The starting design was an antibody Fv modelled against a Bacillota protein annotated as containing a cyanophage baseplate Pam3 plug gp18 domain. Every structure and binding outcome described here was computed, and none was measured.

Target sequence: MKNEYIPIDKELCPYEFSIQIGVELFRIEVLYNDVGDFFSVSLYREEEALVLGEKLVYGVPLFADMYTQAFPAPTIVPLDESGEENTVTYDNLGDSVFLVVDNQ

Starting design: VH: QVQLVQSGAEVQKPGASVKVSCKASGYSILDLHINWVRQATGQGLEWMGWMVVRLNMFGYAQKFQGRVTLTRNTSISTAYMELTSLRSEDTAVYYCATSILDLRSTDIYFEYWGQGTLVTVSS VL: DIQLTQSPSSLSASVGDSVTITCRASQGISNTLAWYQQRPGKVPEVLIYAASSLHSGVPSRFSGSGSGTDFTLTISSLQPEDVATYYCQKYSLYLSTFGQGTRLEIK

Predicted starting complex, target first:
């Protein structure tokens, strides 16, 4: 396996954690909407909200606005490495669909 | 066989800080889910926080939010727990405890424990 | 937050007895529950995971059962070395909590 995953505890939503992305520490909040069957994330640096309520969408990189700088940063994408899934749902997140981190 | 070796006992005054180290061997620290647990004399186990070491991804029990900081130095296979604004009730043995992280598994109970570090907070 | 309540807080039993310790969760936790033994002066050691799975090297006189909110640890044919405090734990990647413990003595 070439890529790293960010593990998600879907039963614990809503919750938060800190994580290093690139050279900086961030705080991520994870929410689940049971009516729409989707997850969303918010990104903070210390107390500053950088992204609020971004939906996890299969194959769509998270936090794309964070890449306006000249230096590279890792991408975080919900993917099924087998290629069999095309959505992110409660049932498949953490089972077949993962938050894949591409550090290059 | 993960082995966890912790730093030695500490005596601190109220208001000070303490930083306990946990050195892993026998397994790559990058593959560990490290937790911190404390136990006051004659009392139960109290979970303080967690780290997925590879990602520098961490979180804290609400009771300790704002006072505890978890860090790592992977080049020397060591994790750290720092507790600030110490009070007499923080007197306890502090443990690091870990599971080998398989990101597809939910069985992340604490299989390996450090020997514990006694922290005494007294005037 | 999830709270775990153990019963009893302490008990005293004789060698050869069968004893049962219960752990009640404040909300459903499926089977993500472990049991630990802490002998006097020692670090905790895992006995049971996933509510009922025996950890490698643990004597078969230890057994776990339950799911959801009500869990039990049973020690059949109590031995002198079973003098310890026993803890239940709800485990997850992001949140863990322990029961308050049950102290077992041999009379």
């Amino acid at each position: 396996m070439k890529n790293e995953y960010i593990p998600i505890d879907k039963e614990l939503c809503p919750y938060e954690f800190s994580i290093q992305i690139g050279v900086e520490l961030f705080r991520i909040e994870v929410l689940y909407n049971d009516v729409g069957d989707f997850f969303s994330v918010s990104l903070y640096r210390e107390e500053e909200a950088l992204v609020l309520g971004e939906k996890l969408v299969y194959g769509v990189p998270l936090f794309a606005d964070m890449y306006t700088q000249a230096f590279p940063a890792p991408t975080i994408v919900p993917l099924d490495e087998s290629g069999e899934e095309n959505t992110v749902t409660y049932d498949n997140l953490g089972d077949s669909v993962f938050l894949v981190v591409d550090n290059q | 066989q993960v082995q966890l070796v912790q730093s030695g006992a500490e005596v601190q005054k109220p208001g000070a800080s303490v930083k306990v180290s946990c050195k892993a061997s026998g397994y790559s620290i990058l593959d560990l889910h490290i937790n911190w647990v404390r136990q006051a004399t004659g009392q139960g186990l109290e979970w303080m926080g967690w780290m997925v070491v590879r990602l520098n991804m961490f979180g804290y029990a609400q009771k300790f939010q704002g006072r505890v900081t978890l860090t790592r130095n992977t080049s020397i296979s060591t994790a750290y727990m720092e507790l600030t604004s110490l009070r007499s009730e923080d007197t306890a043995v502090y443990y690091c405890a870990t599971s080998i992280l398989d990101l597809r598994s939910t069985d992340i109970y604490f299989e390996y424990w450090g020997q514990g570090t006694l922290v005494t907070v007294s005037s | 937050d999830i709270q775990l309540t153990q019963s009893p807080s302490s008990l005293s039993a004789s060698v050869g007895d069968s004893v049962t310790i219960t752990c009640r969760a404040s909300q459903g936790i499926s089977n993500t529950l472990a049991w630990y033994q802490q002998r006097p002066g020692k670090v905790p050691e895992v006995l049971i995971y996933a509510a009922s799975s025996l950890h490698s090297g643990v004597p078969s006189r230890f057994s776990g059962s339950g799911s959801g909110t009500d869990f039990t640890l049973t020690i059949s044919s109590l031995q002198p070395e079973d003098v310890a405090t026993y803890y239940c734990q709800k485990y997850s990647l992001y949140l863990s909590t322990f029961g308050q413990g049950t102290r077992l003595e041999i009379k």

Binder residues are marked HC (heavy chain) or LC (light chain) and numbered sequentially along each chain, not by an antibody scheme.

CDR-H2 lay along a target strand, with backbone hydrogen bonds from HC N56 to target Q20 and from HC F58 to target S18. Around this pairing, HC W50, L55 and M57 covered a hydrophobic patch formed by target I6, P7, F17 and I19, while HC R54 made a salt bridge with target E4. CDR-H3 rested on target Y5, P7 and F98, and CDR-L3 met the stretch from target P7 to F17, chiefly through LC Y94. Each trial altered the best design so far, called the template, and was judged against it.

The first trial made HC R104->F, and predicted binding was essentially unchanged. The arginine had lain against target Y5 and F98, and phenylalanine did the same. Both side chains can offer a flat face to an aromatic ring, which suggests that the positive charge mattered little. The mutation was not kept.

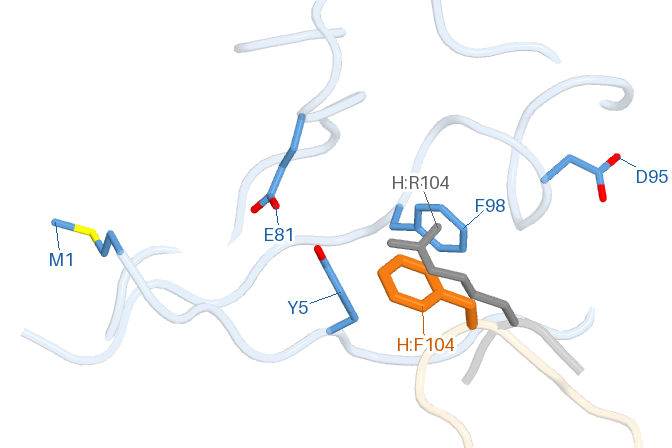
HC R104->F, with the old side chain in gray, the new one in orange, and target residues including Y5 and F98 in blue. Throughout, dashed lines are the polar contacts of just the one model drawn; the text follows the consensus of the predictions, so the two can differ.

With HC L30->K in CDR-H1, the binder was expected to track the template closely. Neither leucine nor lysine made lasting contact with the target, so trading a hydrocarbon for a charge apparently had little to act on. The template stayed as it was.

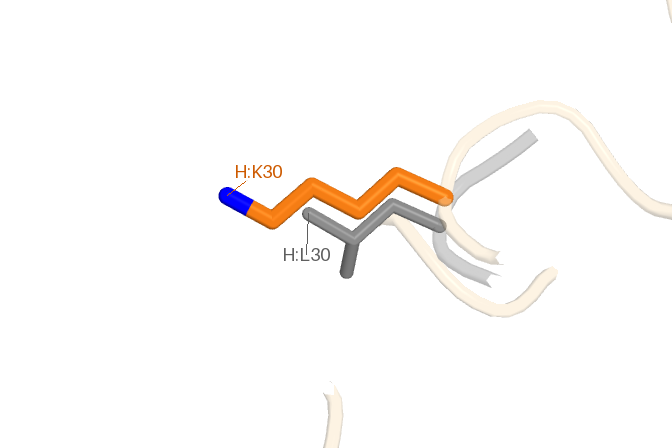
HC L30->K, with no target residue near enough to be drawn.

The next change was HC R54->E + LC L93->A, and the modelled hold on the target was neither tighter nor looser. Glutamate still touched target E4, but like charges now stood where the salt bridge had been. Alanine only grazed target P7 and D9, whereas leucine had rested against P7. Nearby, LC S92 gained a hydrogen bond to target D9, and LC Y94 lost contact with target L12. Neither original side chain seemed essential, although opposing effects could have cancelled. The pair was set aside.

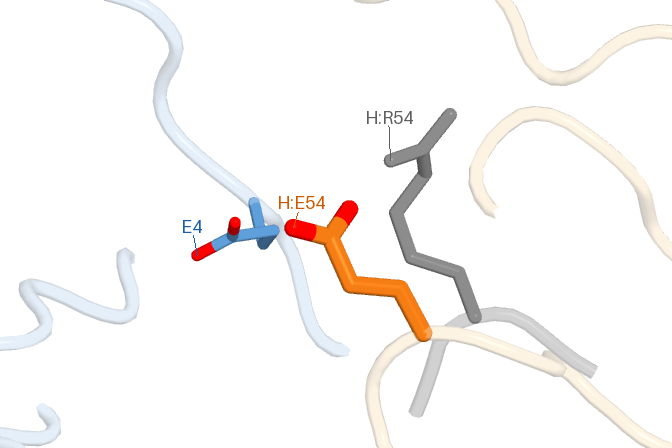
HC R54->E beside target E4.

Where HC L30->K + LC Y94->H was made, predicted affinity climbed. The tyrosine had spread across target P7, I8, D9, L12, Y15 and F17. The smaller histidine kept the hydrogen bond to the backbone of target P7, lay against I8, D9 and Y15, and added a hydrogen bond to Y15. LC S92 also bonded to target D9. Since HC K30 still had no stable contact and had been neutral alone, histidine was the likelier cause, perhaps because a compact polar ring suited this partly polar surface. Both mutations entered the template.

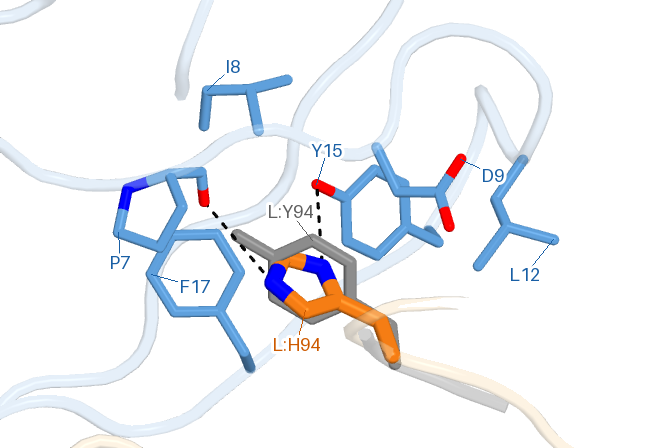
LC Y94->H among target P7, I8, D9, L12, Y15 and F17.

In computed binding, the HC R54->N variant was about level with the template. Asparagine replaced the salt bridge to target E4 with a hydrogen bond, and HC L55 came into contact with E4 too. A neutral partner apparently served as well as a charged one, but the template retained arginine.

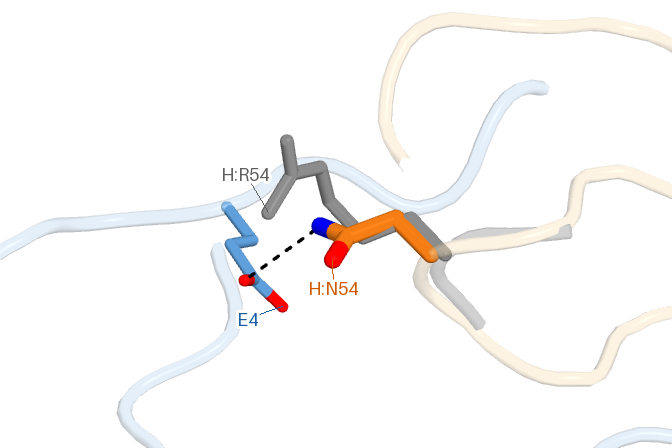
HC R54->N beside target E4.

With HC M57->T included, the binder was predicted to fall far short of the template. Methionine had reached among target I6, P7, F17 and I19, spanning the loop and the strand. The variant could not be placed reliably, so its contacts were unknown. A short, branched, polar side chain probably could not fill the space occupied by a long, flexible, nonpolar one. Methionine stayed.

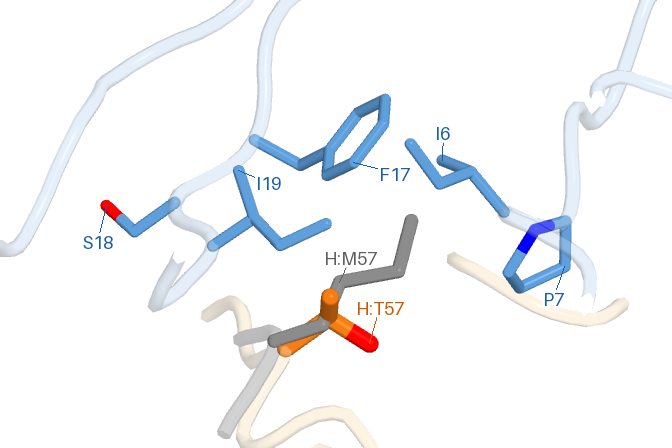
HC M57->T with target I6, P7, F17, S18 and I19.

The seventh trial made HC R54->V, which left the predicted grip much as it was. Valine only brushed target E4 and could form no salt bridge. Together with the glutamate and asparagine variants, this implied that the ion pair contributed little, as is common when water competes for the charges. Valine was not adopted.

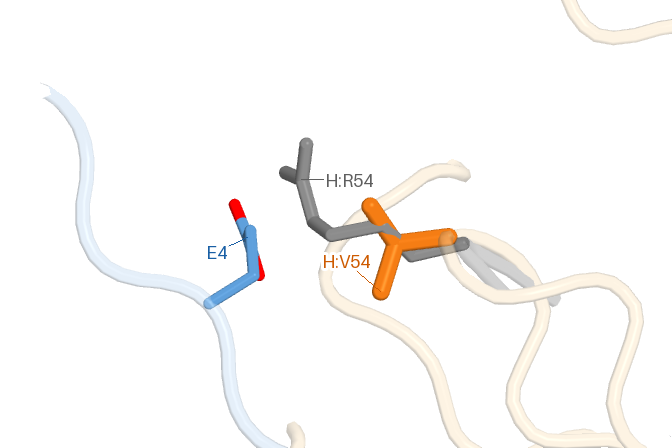
HC R54->V beside target E4.

When HC I100->P was introduced in CDR-H3, computed affinity rose. Neither residue was in sustained contact with the target, but HC R104, further along the loop, gained a hydrogen bond to target Y5. Proline restricts the backbone and may have favored a loop shape suited to binding, although the contacts alone could not establish this. The mutation was carried forward.

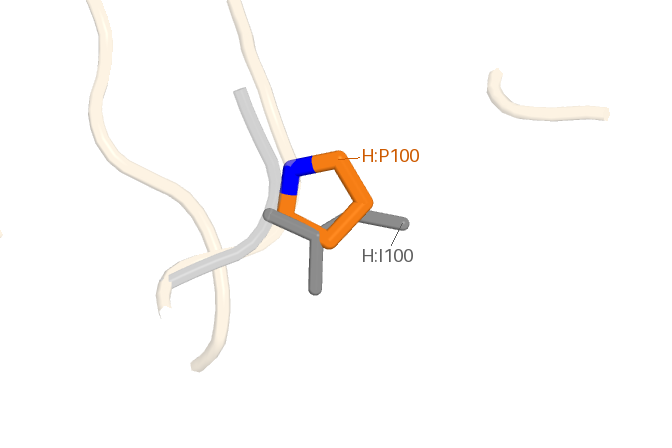
HC I100->P, with no target residue within drawing range.

For the LC L95->F variant, predicted binding improved. Phenylalanine lay against target L12 as leucine had, while the surrounding contacts shifted. LC K90 formed a salt bridge with target E11, and LC L93 moved from target P7 to D9. LC H94 exchanged its hydrogen bond to the target P7 backbone for packing against that residue, and HC L103 left target Y5. The gain may have come from this resettling of CDR-L3 more than from the ring's own contact. The variant became the template.

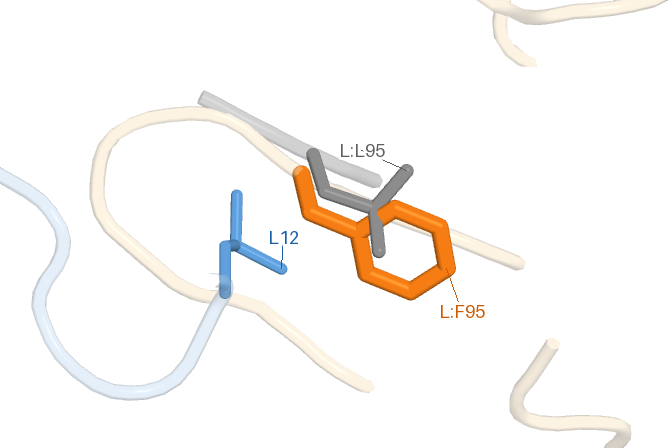
LC L95->F beside target L12.

Carrying LC F95->N, the binder was expected to keep pace with the new template. Asparagine also touched target L12, and nothing changed elsewhere. Because a small polar residue matched phenylalanine, neither bulk nor hydrophobicity explained the earlier advantage over leucine, and the direct contacts left it unresolved. Phenylalanine was retained.

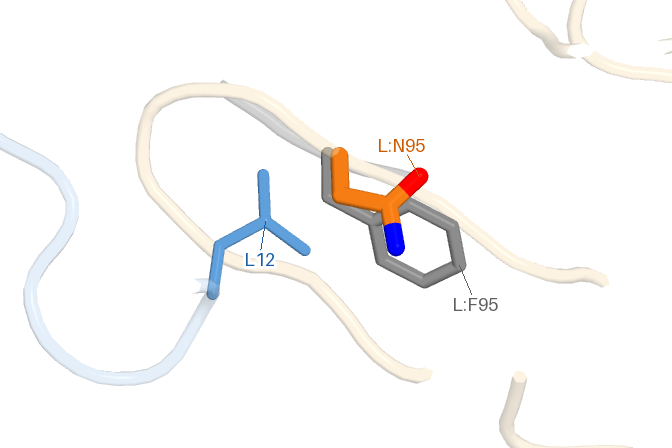
LC F95->N beside target L12.

The next mutation was HC F58->N, and the modelled hold became far looser. The backbone hydrogen bond with target S18 survived, but the ring's packing against target S18 and L25 was gone. HC L103 picked up target Y5 and P7, while LC L93 lost its packing against target D9. Backbone pairing was apparently insufficient without nonpolar cover over the strand surface. The mutation was discarded.

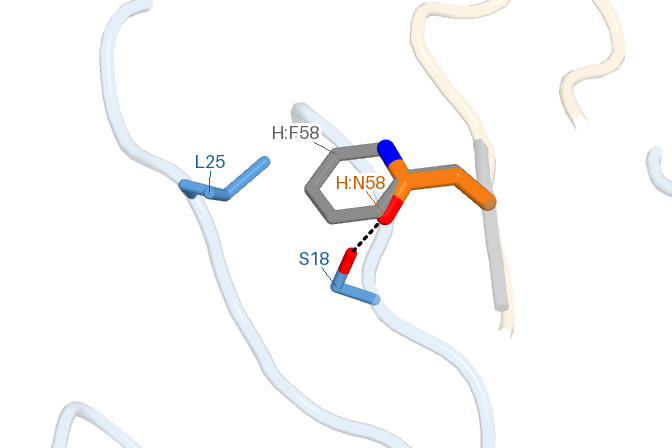
HC F58->N with target S18 and L25.

Where HC N56->I was made, predicted affinity dropped steeply. Isoleucine preserved both the backbone pairing with target Q20 and the packing against it, but lost asparagine's additional hydrogen bond to that residue. Contacts also shifted around target P7 and D9, with LC L93 giving up its backbone hydrogen bond and packing at D9. The likeliest reading was that target Q20 needed a polar partner, though the wider rearrangement may have contributed. Asparagine remained.

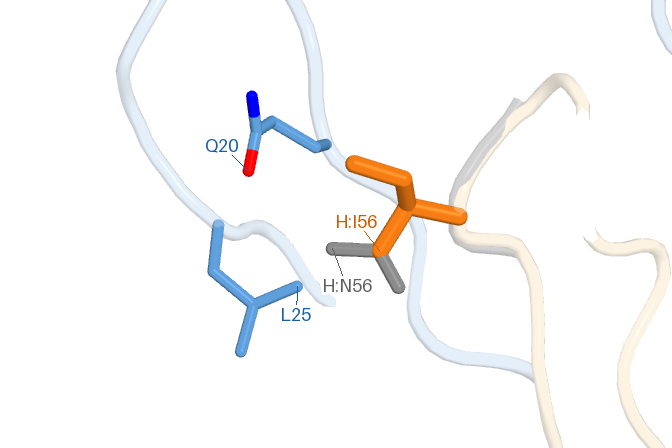
HC N56->I with target Q20 and L25.

In the HC F58->Q + LC H94->G variant, computed binding was severely impaired. No dependable model of the complex emerged. The mutations removed both the ring that had covered target S18 and L25 and the histidine that had engaged target P7, I8, D9 and Y15. The earlier polar replacement of HC F58 suggested that glutamine could have been damaging alone, so the cost of glycine could not be separated. Neither was kept.

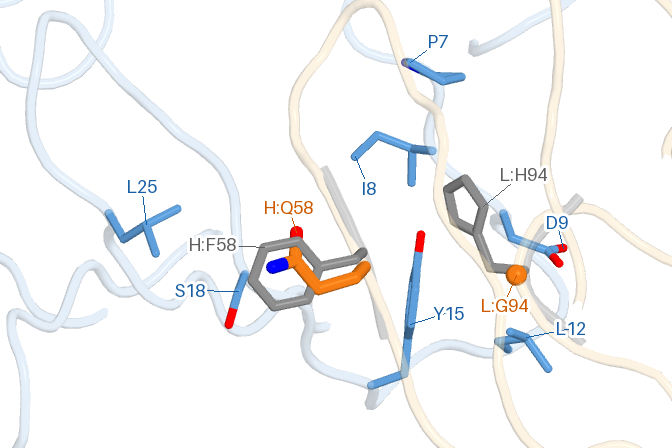
HC F58->Q + LC H94->G laid onto the template's pose, with target residues including P7, D9, Y15, S18 and L25.

With HC L55->G + LC H94->N, the binder was predicted to underperform the template by a wide margin. Its position on the target was too uncertain to assign contacts. Glycine removed the side chain that had rested on target I6 and may have loosened CDR-H2, while asparagine may have failed to reproduce histidine's packing and its hydrogen bond to target Y15. Either or both could have been responsible, and the template stood.

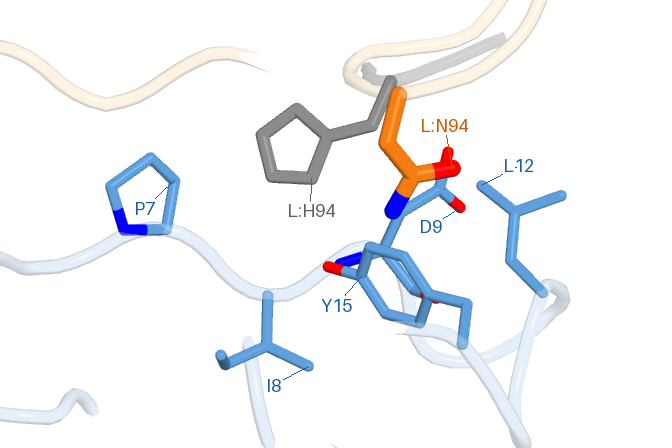
LC H94->N laid onto the template's pose, with target P7, I8, D9, L12 and Y15.

The change HC V53->T left the predicted hold neither tighter nor looser. These similarly shaped residues made no persistent contact with the target. HC L103 regained target Y5 and LC H94 lost its packing against target P7, with no evident net effect. Valine was retained.

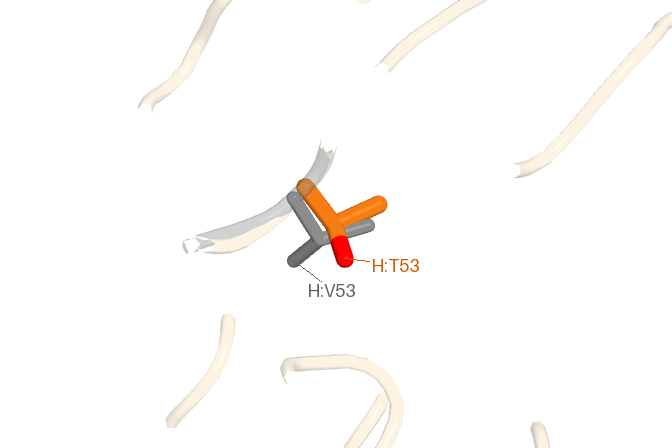
HC V53->T, with no target residue close enough to appear.

The best design overall therefore carried HC L30->K + HC I100->P + LC Y94->H + LC L95->F. It was predicted to bind far better than the starting design, and its interface was modelled with confidence.

Final design: VH: QVQLVQSGAEVQKPGASVKVSCKASGYSIKDLHINWVRQATGQGLEWMGWMVVRLNMFGYAQKFQGRVTLTRNTSISTAYMELTSLRSEDTAVYYCATSPLDLRSTDIYFEYWGQGTLVTVSS VL: DIQLTQSPSSLSASVGDSVTITCRASQGISNTLAWYQQRPGKVPEVLIYAASSLHSGVPSRFSGSGSGTDFTLTISSLQPEDVATYYCQKYSLHFSTFGQGTRLEIK

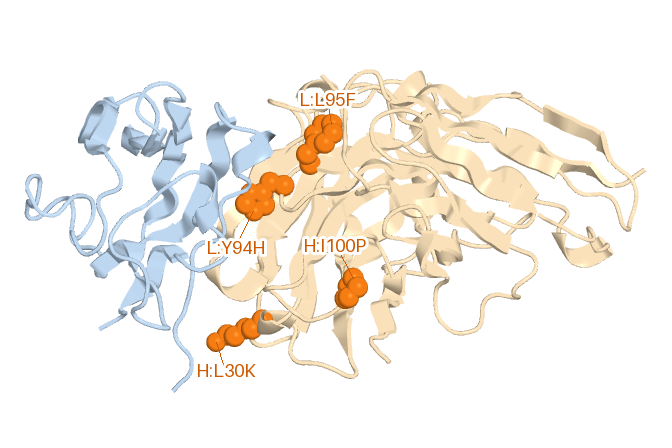
The whole final complex, with the target in pale blue, the binder in pale orange, and side chains that differ from the start as orange spheres.

Against this target, the predictions favored keeping CDR-H2 paired with the strand at target S18 and Q20. That arrangement called for a hydrogen-bonding side chain at HC 56, a long nonpolar one at HC 57 for the patch around target I6 and F17, and a large hydrophobic one such as phenylalanine at HC 58. On the light chain, they favored histidine at LC 94 beside target Y15, and phenylalanine or asparagine over leucine at LC 95, with CDR-L3 making polar contacts to target D9 and E11. Proline was preferred at HC 100, probably for its effect on loop shape, while HC 30, 53, 54 and 104 tolerated the replacements tried. The predictions argued against a nonpolar residue at HC 56, smaller polar residues at HC 57 or 58, and giving up LC H94 together with HC L55 or F58.